The target is an Hpt domain-containing protein from Hyphomicrobiales.

Target sequence: MASAAVLEIEDHMNPHAVQPQASGRPVDLVHLSRFTLGDDKLQREVLQLFRVQANLFLERLESAGDVTKWHEAAHTIKGSARGIGAWSVAKAAEGAEQLNGPASQRAAEALDALRSAVCDATKYIDRLLAEH

Starting antibody Fv, with heavy (HC) and light (LC) chains each numbered sequentially: VH: EVQLQQSGVELVRAGSSVKMSCKASGYDFTKHAMNWVKQRPGQGLEWIGYNKPKKGEIAYNEKFKGKTTLTVDKSSSTAYMQLRSLTSEDSAVYFCARERRIILVSFLGYWGQGTTLTVSS VL: DIQMTQIPSSLSASLGDRVSISCRASQDTFYPANWYQQKPDGTIKLLIYFAEVLRSGVPSRFSGSGSGTDYSLTISNLEQEDIATYFCQQEDDSPWTFGGGTKLEIK

Predicted structure:
């Protein structure tokens, strides 16, 4: 069973949004703008939160000692990424989530894919935050 | 802008009940949980519970089950907390606080001004 | 229940100082802790959530860090308006719990 925080997921971001084809950007700014409504301070807060979330749960995925911890971390990254519109991160996290834990034959490949996607999203976010 | 306006100071006798209110404005009342927090004089904060108005989901800290009843009135966007069988231990400031959730992370993002309850013997 | 042990319970510092407040959870937490400020008039606001993310409108002299069991709040370049009591909070398991508070006074 996931932690209590996972069990209390309340959807403030719309998870039903259709995942569009990537526009080449690591974060879908149209998706993000639906929740920030032109509020620059909120946009910065959301981008900062995702950066912190992605790094933390990637570390937890990398250090997961069993299937439960592996799935919990991957599932959380997937949900966070969908919330902000980081569709490539979400896809990589979903790929990791489908594995039977860190001992899976493809675990290293899944971690590499997710790490790369998180890096791309983080660099893009850093650029957006610097433009202010 | 989100505002939570709590009812005024309460001075009541031990053994009685009191019902205090938290009127919400500036958002869709049904979309966010309303939490309640107790603070005894000179002490920290204790979470009492929440009410999620949309589906009527209520959760209580076990310590406050039987002592408290959380209700809402959707038509007036008002949350209520009733305390029963009052004792001096119930003398405290009570806050309502609206939960906010961003990308799967929750926190108490908006707080009322607090209602001071004094229970006299 | 997860207990949040907050140290120190009070502190006194000078304007311009840098101070840190620690908060320890009694067990590992999946979601990082939050920090709240209560002004002398009793009003409460969120400063930091998810250990290190500043709430919009909070001055950048506030910062947070930590994960798992150990969290800290740091205030640099103290100002008069920072006179307050600070609380950490976990939401990892029900019932949600707060630290005992740290009362900050400025000489």

All structures and effects described here are computational predictions of the binding interface, not measurements.

## Mutant 1: CDR-L1

Where LC Pro32Gly is made, the starting binder's predicted affinity drops sharply. The proline rests against target Leu56, whereas glycine makes no lasting contact. The binder repositions, and LC Phe30 loses its backbone hydrogen bond to target Arg60. Proline probably both supplies a nonpolar surface and stiffens the loop. The starting design remains the parent.

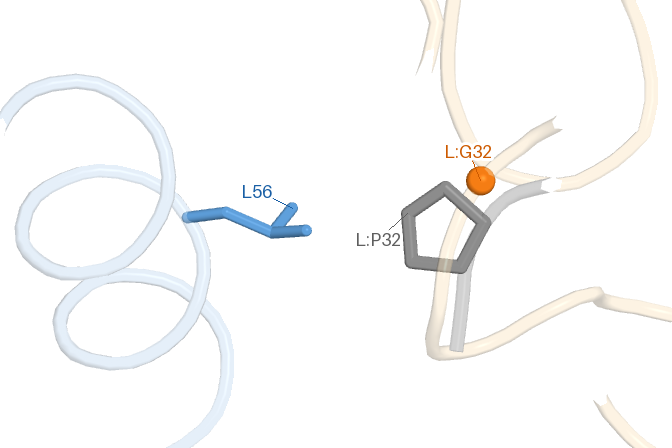
LC Pro32Gly beside target Leu56, with the old side chain in gray, the new in orange and target residues in blue. Each close-up shows one of several predicted models, with close polar atoms joined by dashes; the description keeps to bonds found in a majority of the models.

## Mutant 2: CDR-H3

Due to HC Ile102Leu/Ile103Leu/Leu104Gly, the modelled interaction is reinforced. In a shifted pose, HC Leu102 reaches beyond target Leu49 to Leu42, Glu45 and Val46. HC Leu103 gives up target Ser80 but adds Phe35, Phe50 and Gly83, keeping Val46, Leu49, Ile84 and its backbone hydrogen bond to Gln53. HC Gly104 loses the contact with target Gly79. The loop may settle better into this largely hydrophobic pocket, although the mutations are not separated here. This mutant becomes the parent.

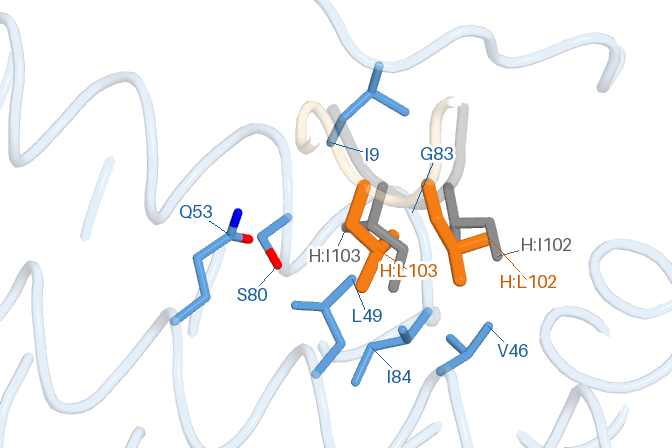
HC Ile102Leu and Ile103Leu with target Val46, Leu49, Gln53, Gly83 and Ile84.

## Mutant 3: CDR-H3

The predicted grip of the HC Leu103Phe/Gly104His variant on the target loosens greatly. HC Phe103 occupies the same pocket but exchanges target Phe50 for Ser80, while HC His104 meets target Gly79. The pose moves, bringing LC Tyr31 and LC Phe50 against target Phe57. Despite these added contacts, the two rings may be too bulky for the loop to seat well. The parent is retained.

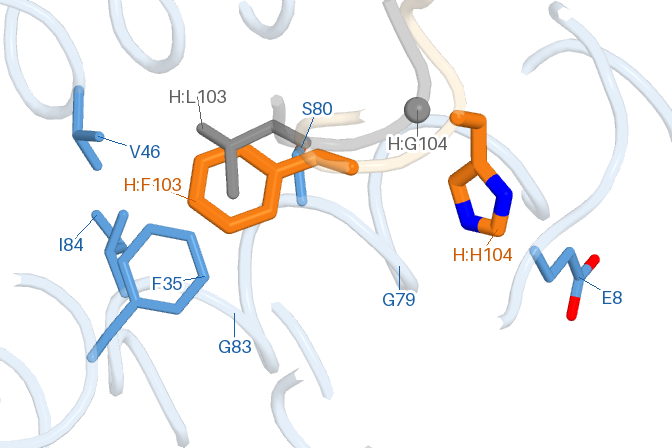
HC Leu103Phe/Gly104His with target Phe35, Val46, Gly79, Ser80 and Ile84.

## Mutant 4: CDR-L3

Where LC Ser94Leu is made, computed affinity is essentially preserved. Neither residue engages the target steadily, so the added hydrophobic surface appears to have no partner. The mutation is not carried forward.

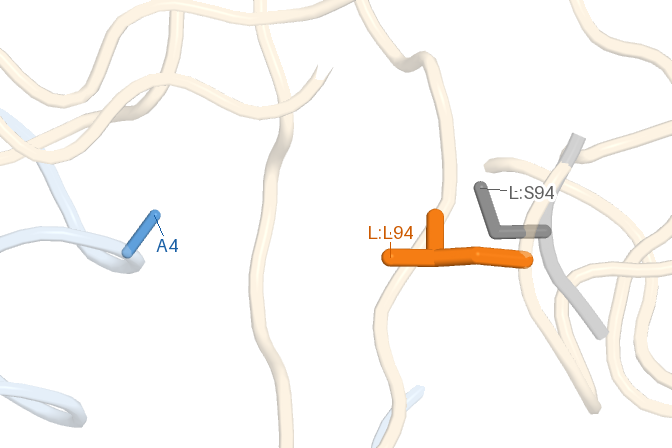
LC Ser94Leu with target Ala4.

## Mutant 5: CDR-H1 and CDR-H3

Due to HC Lys31Leu/Leu103Phe/Ser106Asp, the predicted interaction is severely undermined. HC positions 31 and 106 have no steady target contact before or after. HC Phe103 keeps the backbone hydrogen bond to target Gln53 but again loses target Phe50. Its presence in both this mutant and mutant 3 suggests that the ring fits poorly, though the accompanying shift toward negative charge could also matter. The parent is unchanged.

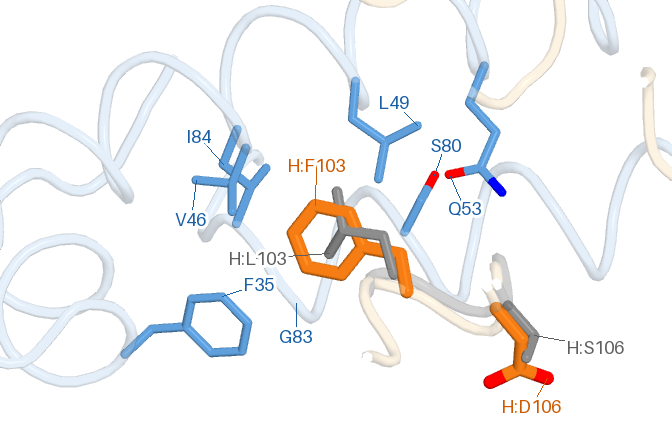
HC Leu103Phe and Ser106Asp with target Phe35, Val46, Leu49, Gln53 and Ile84.

## Mutant 6: CDR-H3 and CDR-L3

With HC Gly104Thr/LC Asp93Glu, the modelled grip on the target loosens. Unlike glycine, HC Thr104 touches target Gly79 and hydrogen-bonds to Gln53 and Ser80. However, the pose changes and HC Leu103 loses its backbone bond to target Gln53, so the new bonds may come at the expense of a more useful one. LC position 93 makes no steady contact in either form. Neither mutation is kept.

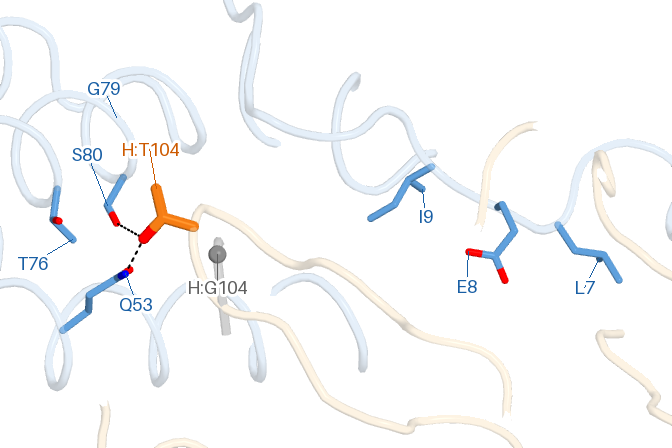
HC Gly104Thr with target Gln53, Thr76, Gly79 and Ser80.

## Mutant 7: CDR-L2

Where LC Arg55Val is made, predicted affinity stays about level. The arginine forms a salt bridge with target Glu45, which valine only grazes. As the binder shifts, HC Arg100 takes over the pairing with that glutamate, which may explain why the loss is tolerated. The parent keeps LC Arg55.

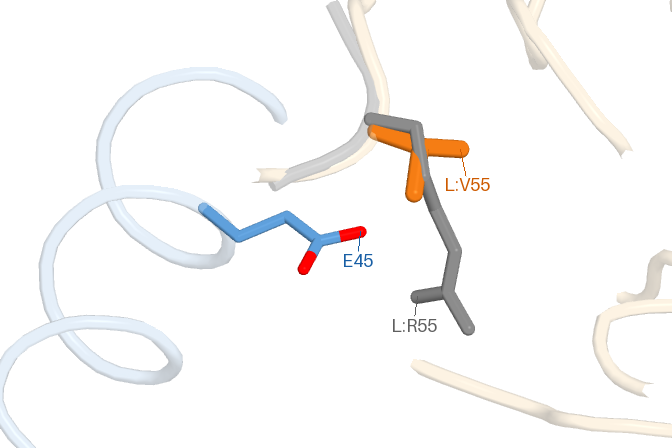
LC Arg55Val facing target Glu45.

## Mutant 8: CDR-H3

The reversion HC Leu102Ile leaves the computed interaction largely undisturbed. Isoleucine retains target Leu49 but no longer reaches Leu42, Glu45 or Val46. Those extra contacts apparently count for little, suggesting that the gain in mutant 2 comes mainly from HC positions 103 and 104. HC Leu102 stays in the parent.

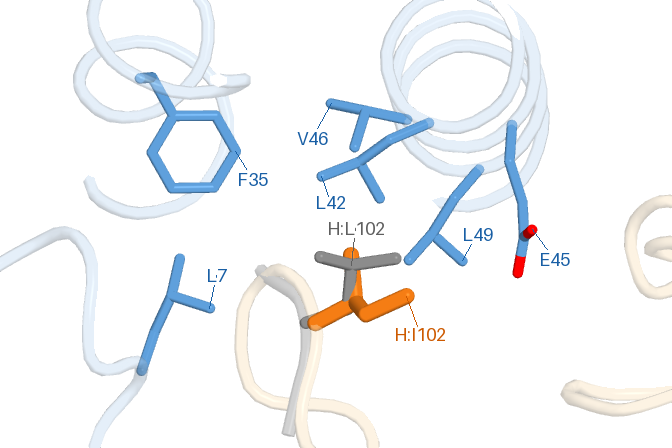
HC Leu102Ile with target Leu42, Glu45, Val46 and Leu49.

## Mutant 9: CDR-H3 and CDR-L2

The predicted grip of the HC Leu103Ile/LC Ser56Lys variant slackens. HC Ile103 preserves leucine's pocket contacts and adds target Ser80. LC Lys56 keeps the backbone hydrogen bond to target Glu45, forms a salt bridge with Asp39 and lies against Lys41. The contacts do not explain the decline; isoleucine's branching close to the backbone and the meeting of two lysines are both possible causes. The parent stands.

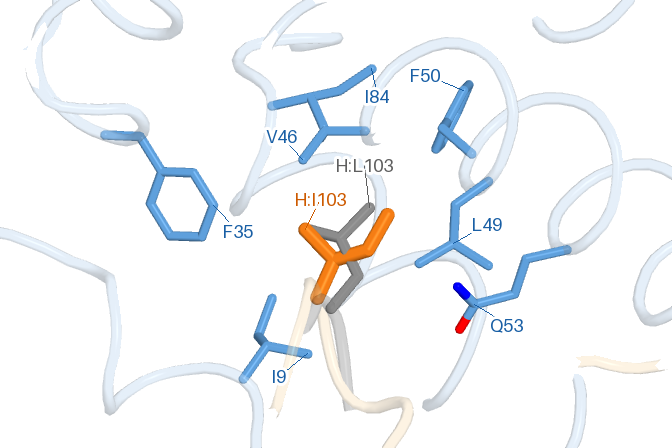
HC Leu103Ile with target Phe35, Val46, Leu49, Phe50, Gln53 and Ile84.

## Mutant 10: CDR-L1

Where LC Tyr31Asn/Pro32Phe is made, modelled affinity falls steeply. LC Asn31 gains a contact with target Leu56 that tyrosine lacks, but LC Phe32 loses the one proline makes. LC Phe30 also leaves target Phe57 and Glu72. Together with mutant 1, this suggests that proline's shape matters and that a larger hydrophobic residue cannot simply replace it. Both mutations are discarded.

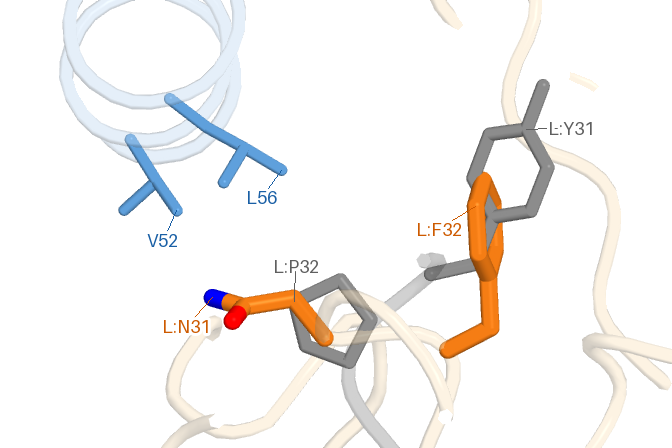
LC Tyr31Asn/Pro32Phe near target Val52 and Leu56, with the old binder laid onto the new pose.

## Mutant 11: CDR-L1

Due to LC Phe30Glu, the predicted interaction is strengthened. Glutamate gives up the ring's contacts with target Phe57 and Glu72 while keeping the backbone hydrogen bond to Arg60. The pose adjusts, and HC Leu102 picks up target Ile9. An acidic side chain may suit the nearby target Arg60 and Lys69, although no steady salt bridge appears in this model. This mutant becomes the parent.

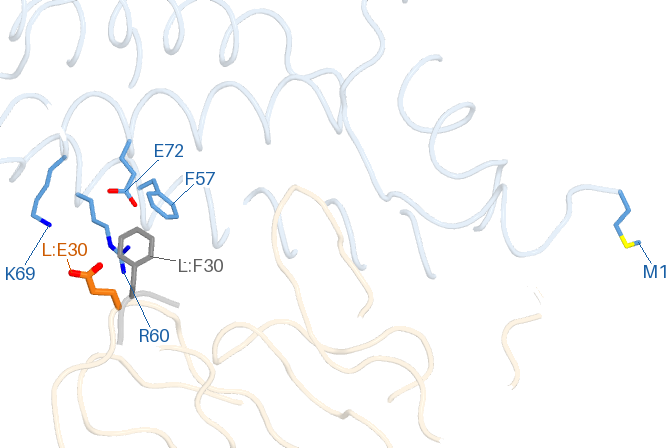
LC Phe30Glu with target Phe57, Arg60, Lys69 and Glu72.

## Mutant 12: CDR-H3, LC framework and CDR-L2

With HC Leu103Asn/LC Tyr49His/LC Ser56Tyr, the computed grip on the target weakens greatly. HC Asn103 adds hydrogen bonds to target Gln53 and the Ser80 backbone but abandons Val46, Leu49, Phe50, Gly83 and Ile84. LC His49 still hydrogen-bonds to target Glu45 and touches Leu49, though it loses tyrosine's close fit against Glu45. LC Tyr56 reproduces serine's contacts. Vacating the hydrophobic pocket is the likeliest cost, but it is not tested alone. The parent is retained.

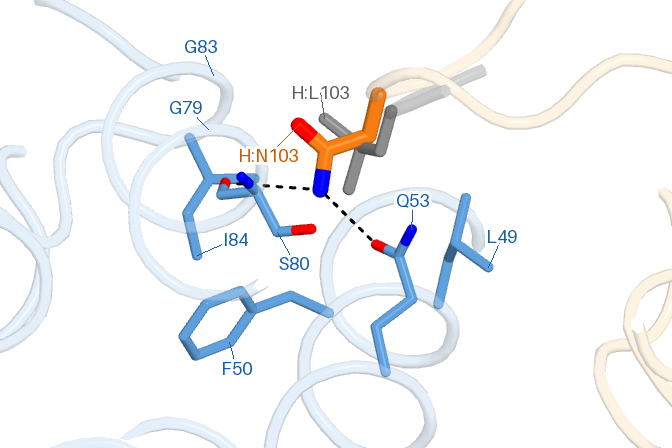
HC Leu103Asn with target Leu49, Phe50, Gln53, Ser80 and Ile84.

## Mutant 13: CDR-H3, CDR-L2 and CDR-L3

Where HC Arg101Asn/LC Val53Leu/LC Glu91Thr is made, predicted affinity slips. LC Leu53 adds target Gln48 to valine's contacts with Leu49 and Val52. HC position 101 loses a marginal approach to target Ile9 and Glu10, and LC position 91 has no steady contact either way. In the altered pose, HC Arg100 pairs with target Glu45, but LC Tyr49 releases it and HC Arg98 loses its salt bridge to target Glu8. These indirect losses may outweigh the gains, and no mutation is kept.

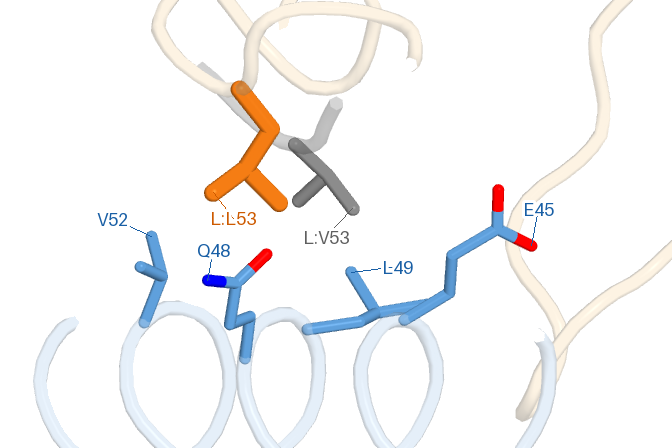
LC Val53Leu with target Glu45, Gln48, Leu49 and Val52.

## Mutant 14: CDR-H3

Due to HC Leu102Glu, the modelled interaction is undermined. In the current parent, leucine lies against target Ile9 and Glu45, whereas glutamate only brushes Phe35, Leu42, Val46 and Leu49. The binder moves, breaking the salt bridge between HC Arg98 and target Glu8. Since isoleucine is tolerated here, the problem is probably a negative charge among nonpolar residues and close to target Glu45. The parent is unchanged.

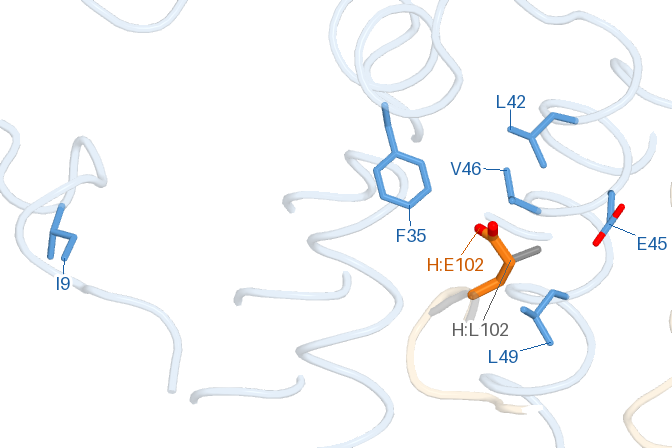
HC Leu102Glu with target Ile9, Phe35, Leu42, Glu45, Val46 and Leu49.

## Mutant 15: CDR-H1 and CDR-L2

The predicted grip of the HC Gly26Leu/LC Leu54Met variant neither tightens nor loosens appreciably. HC position 26 loses a glancing contact with target Ala4, and LC Met54, like leucine, only skims target Glu45 and Gln48. Both side chains appear peripheral, and the pair is not adopted.

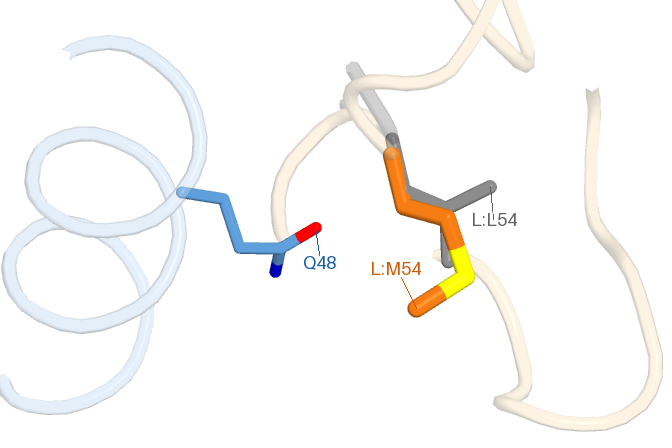
LC Leu54Met beside target Gln48.

## Mutant 16: CDR-H3, CDR-L1 and CDR-L2

Where HC Arg100Pro/LC Pro32Gly/LC Leu54Glu is made, computed affinity plunges. HC position 100 loses target Glu8 and LC position 32 loses target Leu56, while LC Glu54 gains a backbone hydrogen bond to target Gln48. The pose shifts, separating HC Arg98, HC Leu103 and LC Glu30 from target Glu8, Val46 and Arg60, respectively. LC Pro32Gly is very costly alone in mutant 1 and could account for much of this, though proline may also distort CDR-H3. The parent stands.

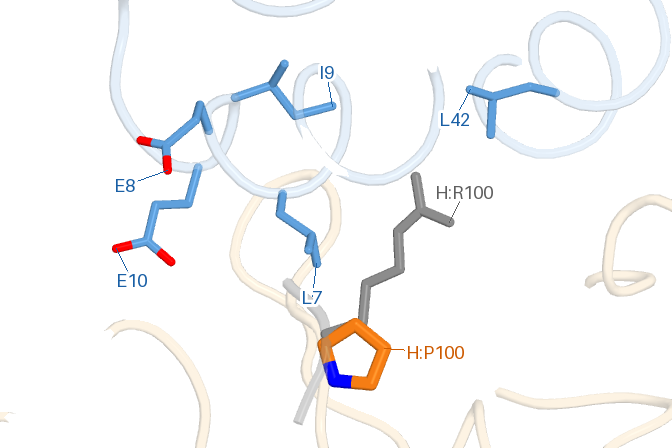
HC Arg100Pro with target Leu7, Glu8, Ile9, Glu10 and Leu42.

## Mutant 17: CDR-H1 and CDR-L1

Due to HC Gly26Leu/LC Tyr31Lys, the predicted interaction is reinforced. HC position 26 again loses its faint contact with target Ala4, and neither tyrosine nor lysine at LC position 31 engages the target steadily, so direct contacts do not explain the gain. The neutral result of mutant 15 points toward LC Lys31, perhaps acting through charge or loop conformation, but that mutation is never isolated. Both mutations are carried forward.

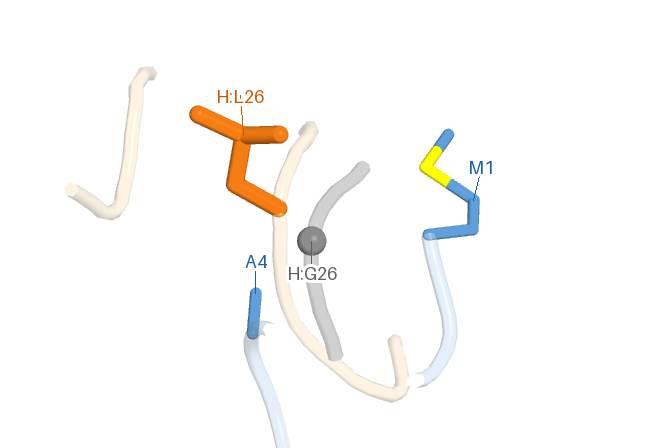
HC Gly26Leu with target Met1 and Ala4.

## The final design and the target's preferences

Mutant 17 is the best design overall, carrying HC Gly26Leu/Ile102Leu/Ile103Leu/Leu104Gly and LC Phe30Glu/Tyr31Lys. It is predicted to bind far better than the starting design, and its interface is modelled with confidence.

Final sequences: VH: EVQLQQSGVELVRAGSSVKMSCKASLYDFTKHAMNWVKQRPGQGLEWIGYNKPKKGEIAYNEKFKGKTTLTVDKSSSTAYMQLRSLTSEDSAVYFCARERRLLGVSFLGYWGQGTTLTVSS VL: DIQMTQIPSSLSASLGDRVSISCRASQDTEKPANWYQQKPDGTIKLLIYFAEVLRSGVPSRFSGSGSGTDYSLTISNLEQEDIATYFCQQEDDSPWTFGGGTKLEIK

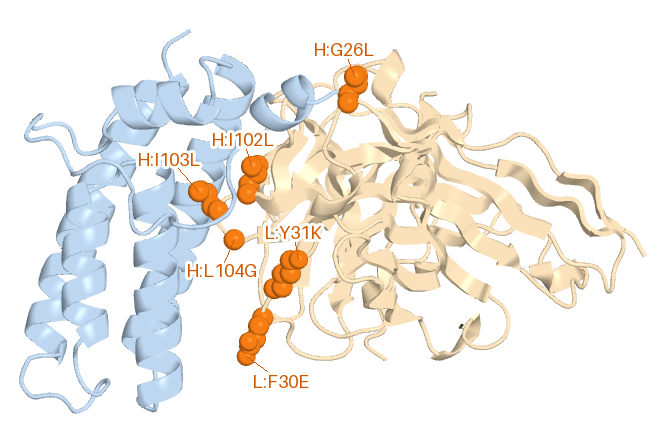
The whole final complex, with the target in pale blue, the binder in pale orange and side chains that differ from the start as orange spheres.

The predictions favor a binder that fills the hydrophobic pocket formed by target Val46, Leu49, Phe50, Gly83 and Ile84. Leucine at HC position 103 does this while its backbone hydrogen-bonds to target Gln53. It works best with an aliphatic residue at HC position 102 and glycine at HC position 104, with HC Val105 also covering target Leu49.

Along the helix carrying target Leu49, Val52 and Leu56, the models favor the nonpolar surfaces of LC Tyr49, Phe50, Val53 and Pro32, although only the proline is tested alone. Polar partners lie at either end. Target Glu45 receives hydrogen bonds from LC Tyr49 and the LC Ser56 backbone, plus a salt bridge that either LC Arg55 or HC Arg100 can supply. At the other end, acidic LC Glu30 is preferred to phenylalanine, bonding through its backbone to target Arg60 and, in the final model, forming a salt bridge with target Lys69.

The predictions argue against replacing LC Pro32 or placing an acid at HC position 102. Less directly, they disfavor aromatic or polar residues at HC position 103 and added bulk at HC position 104. Extra contacts offer little predicted benefit when they come at the cost of pocket filling or established hydrogen bonds.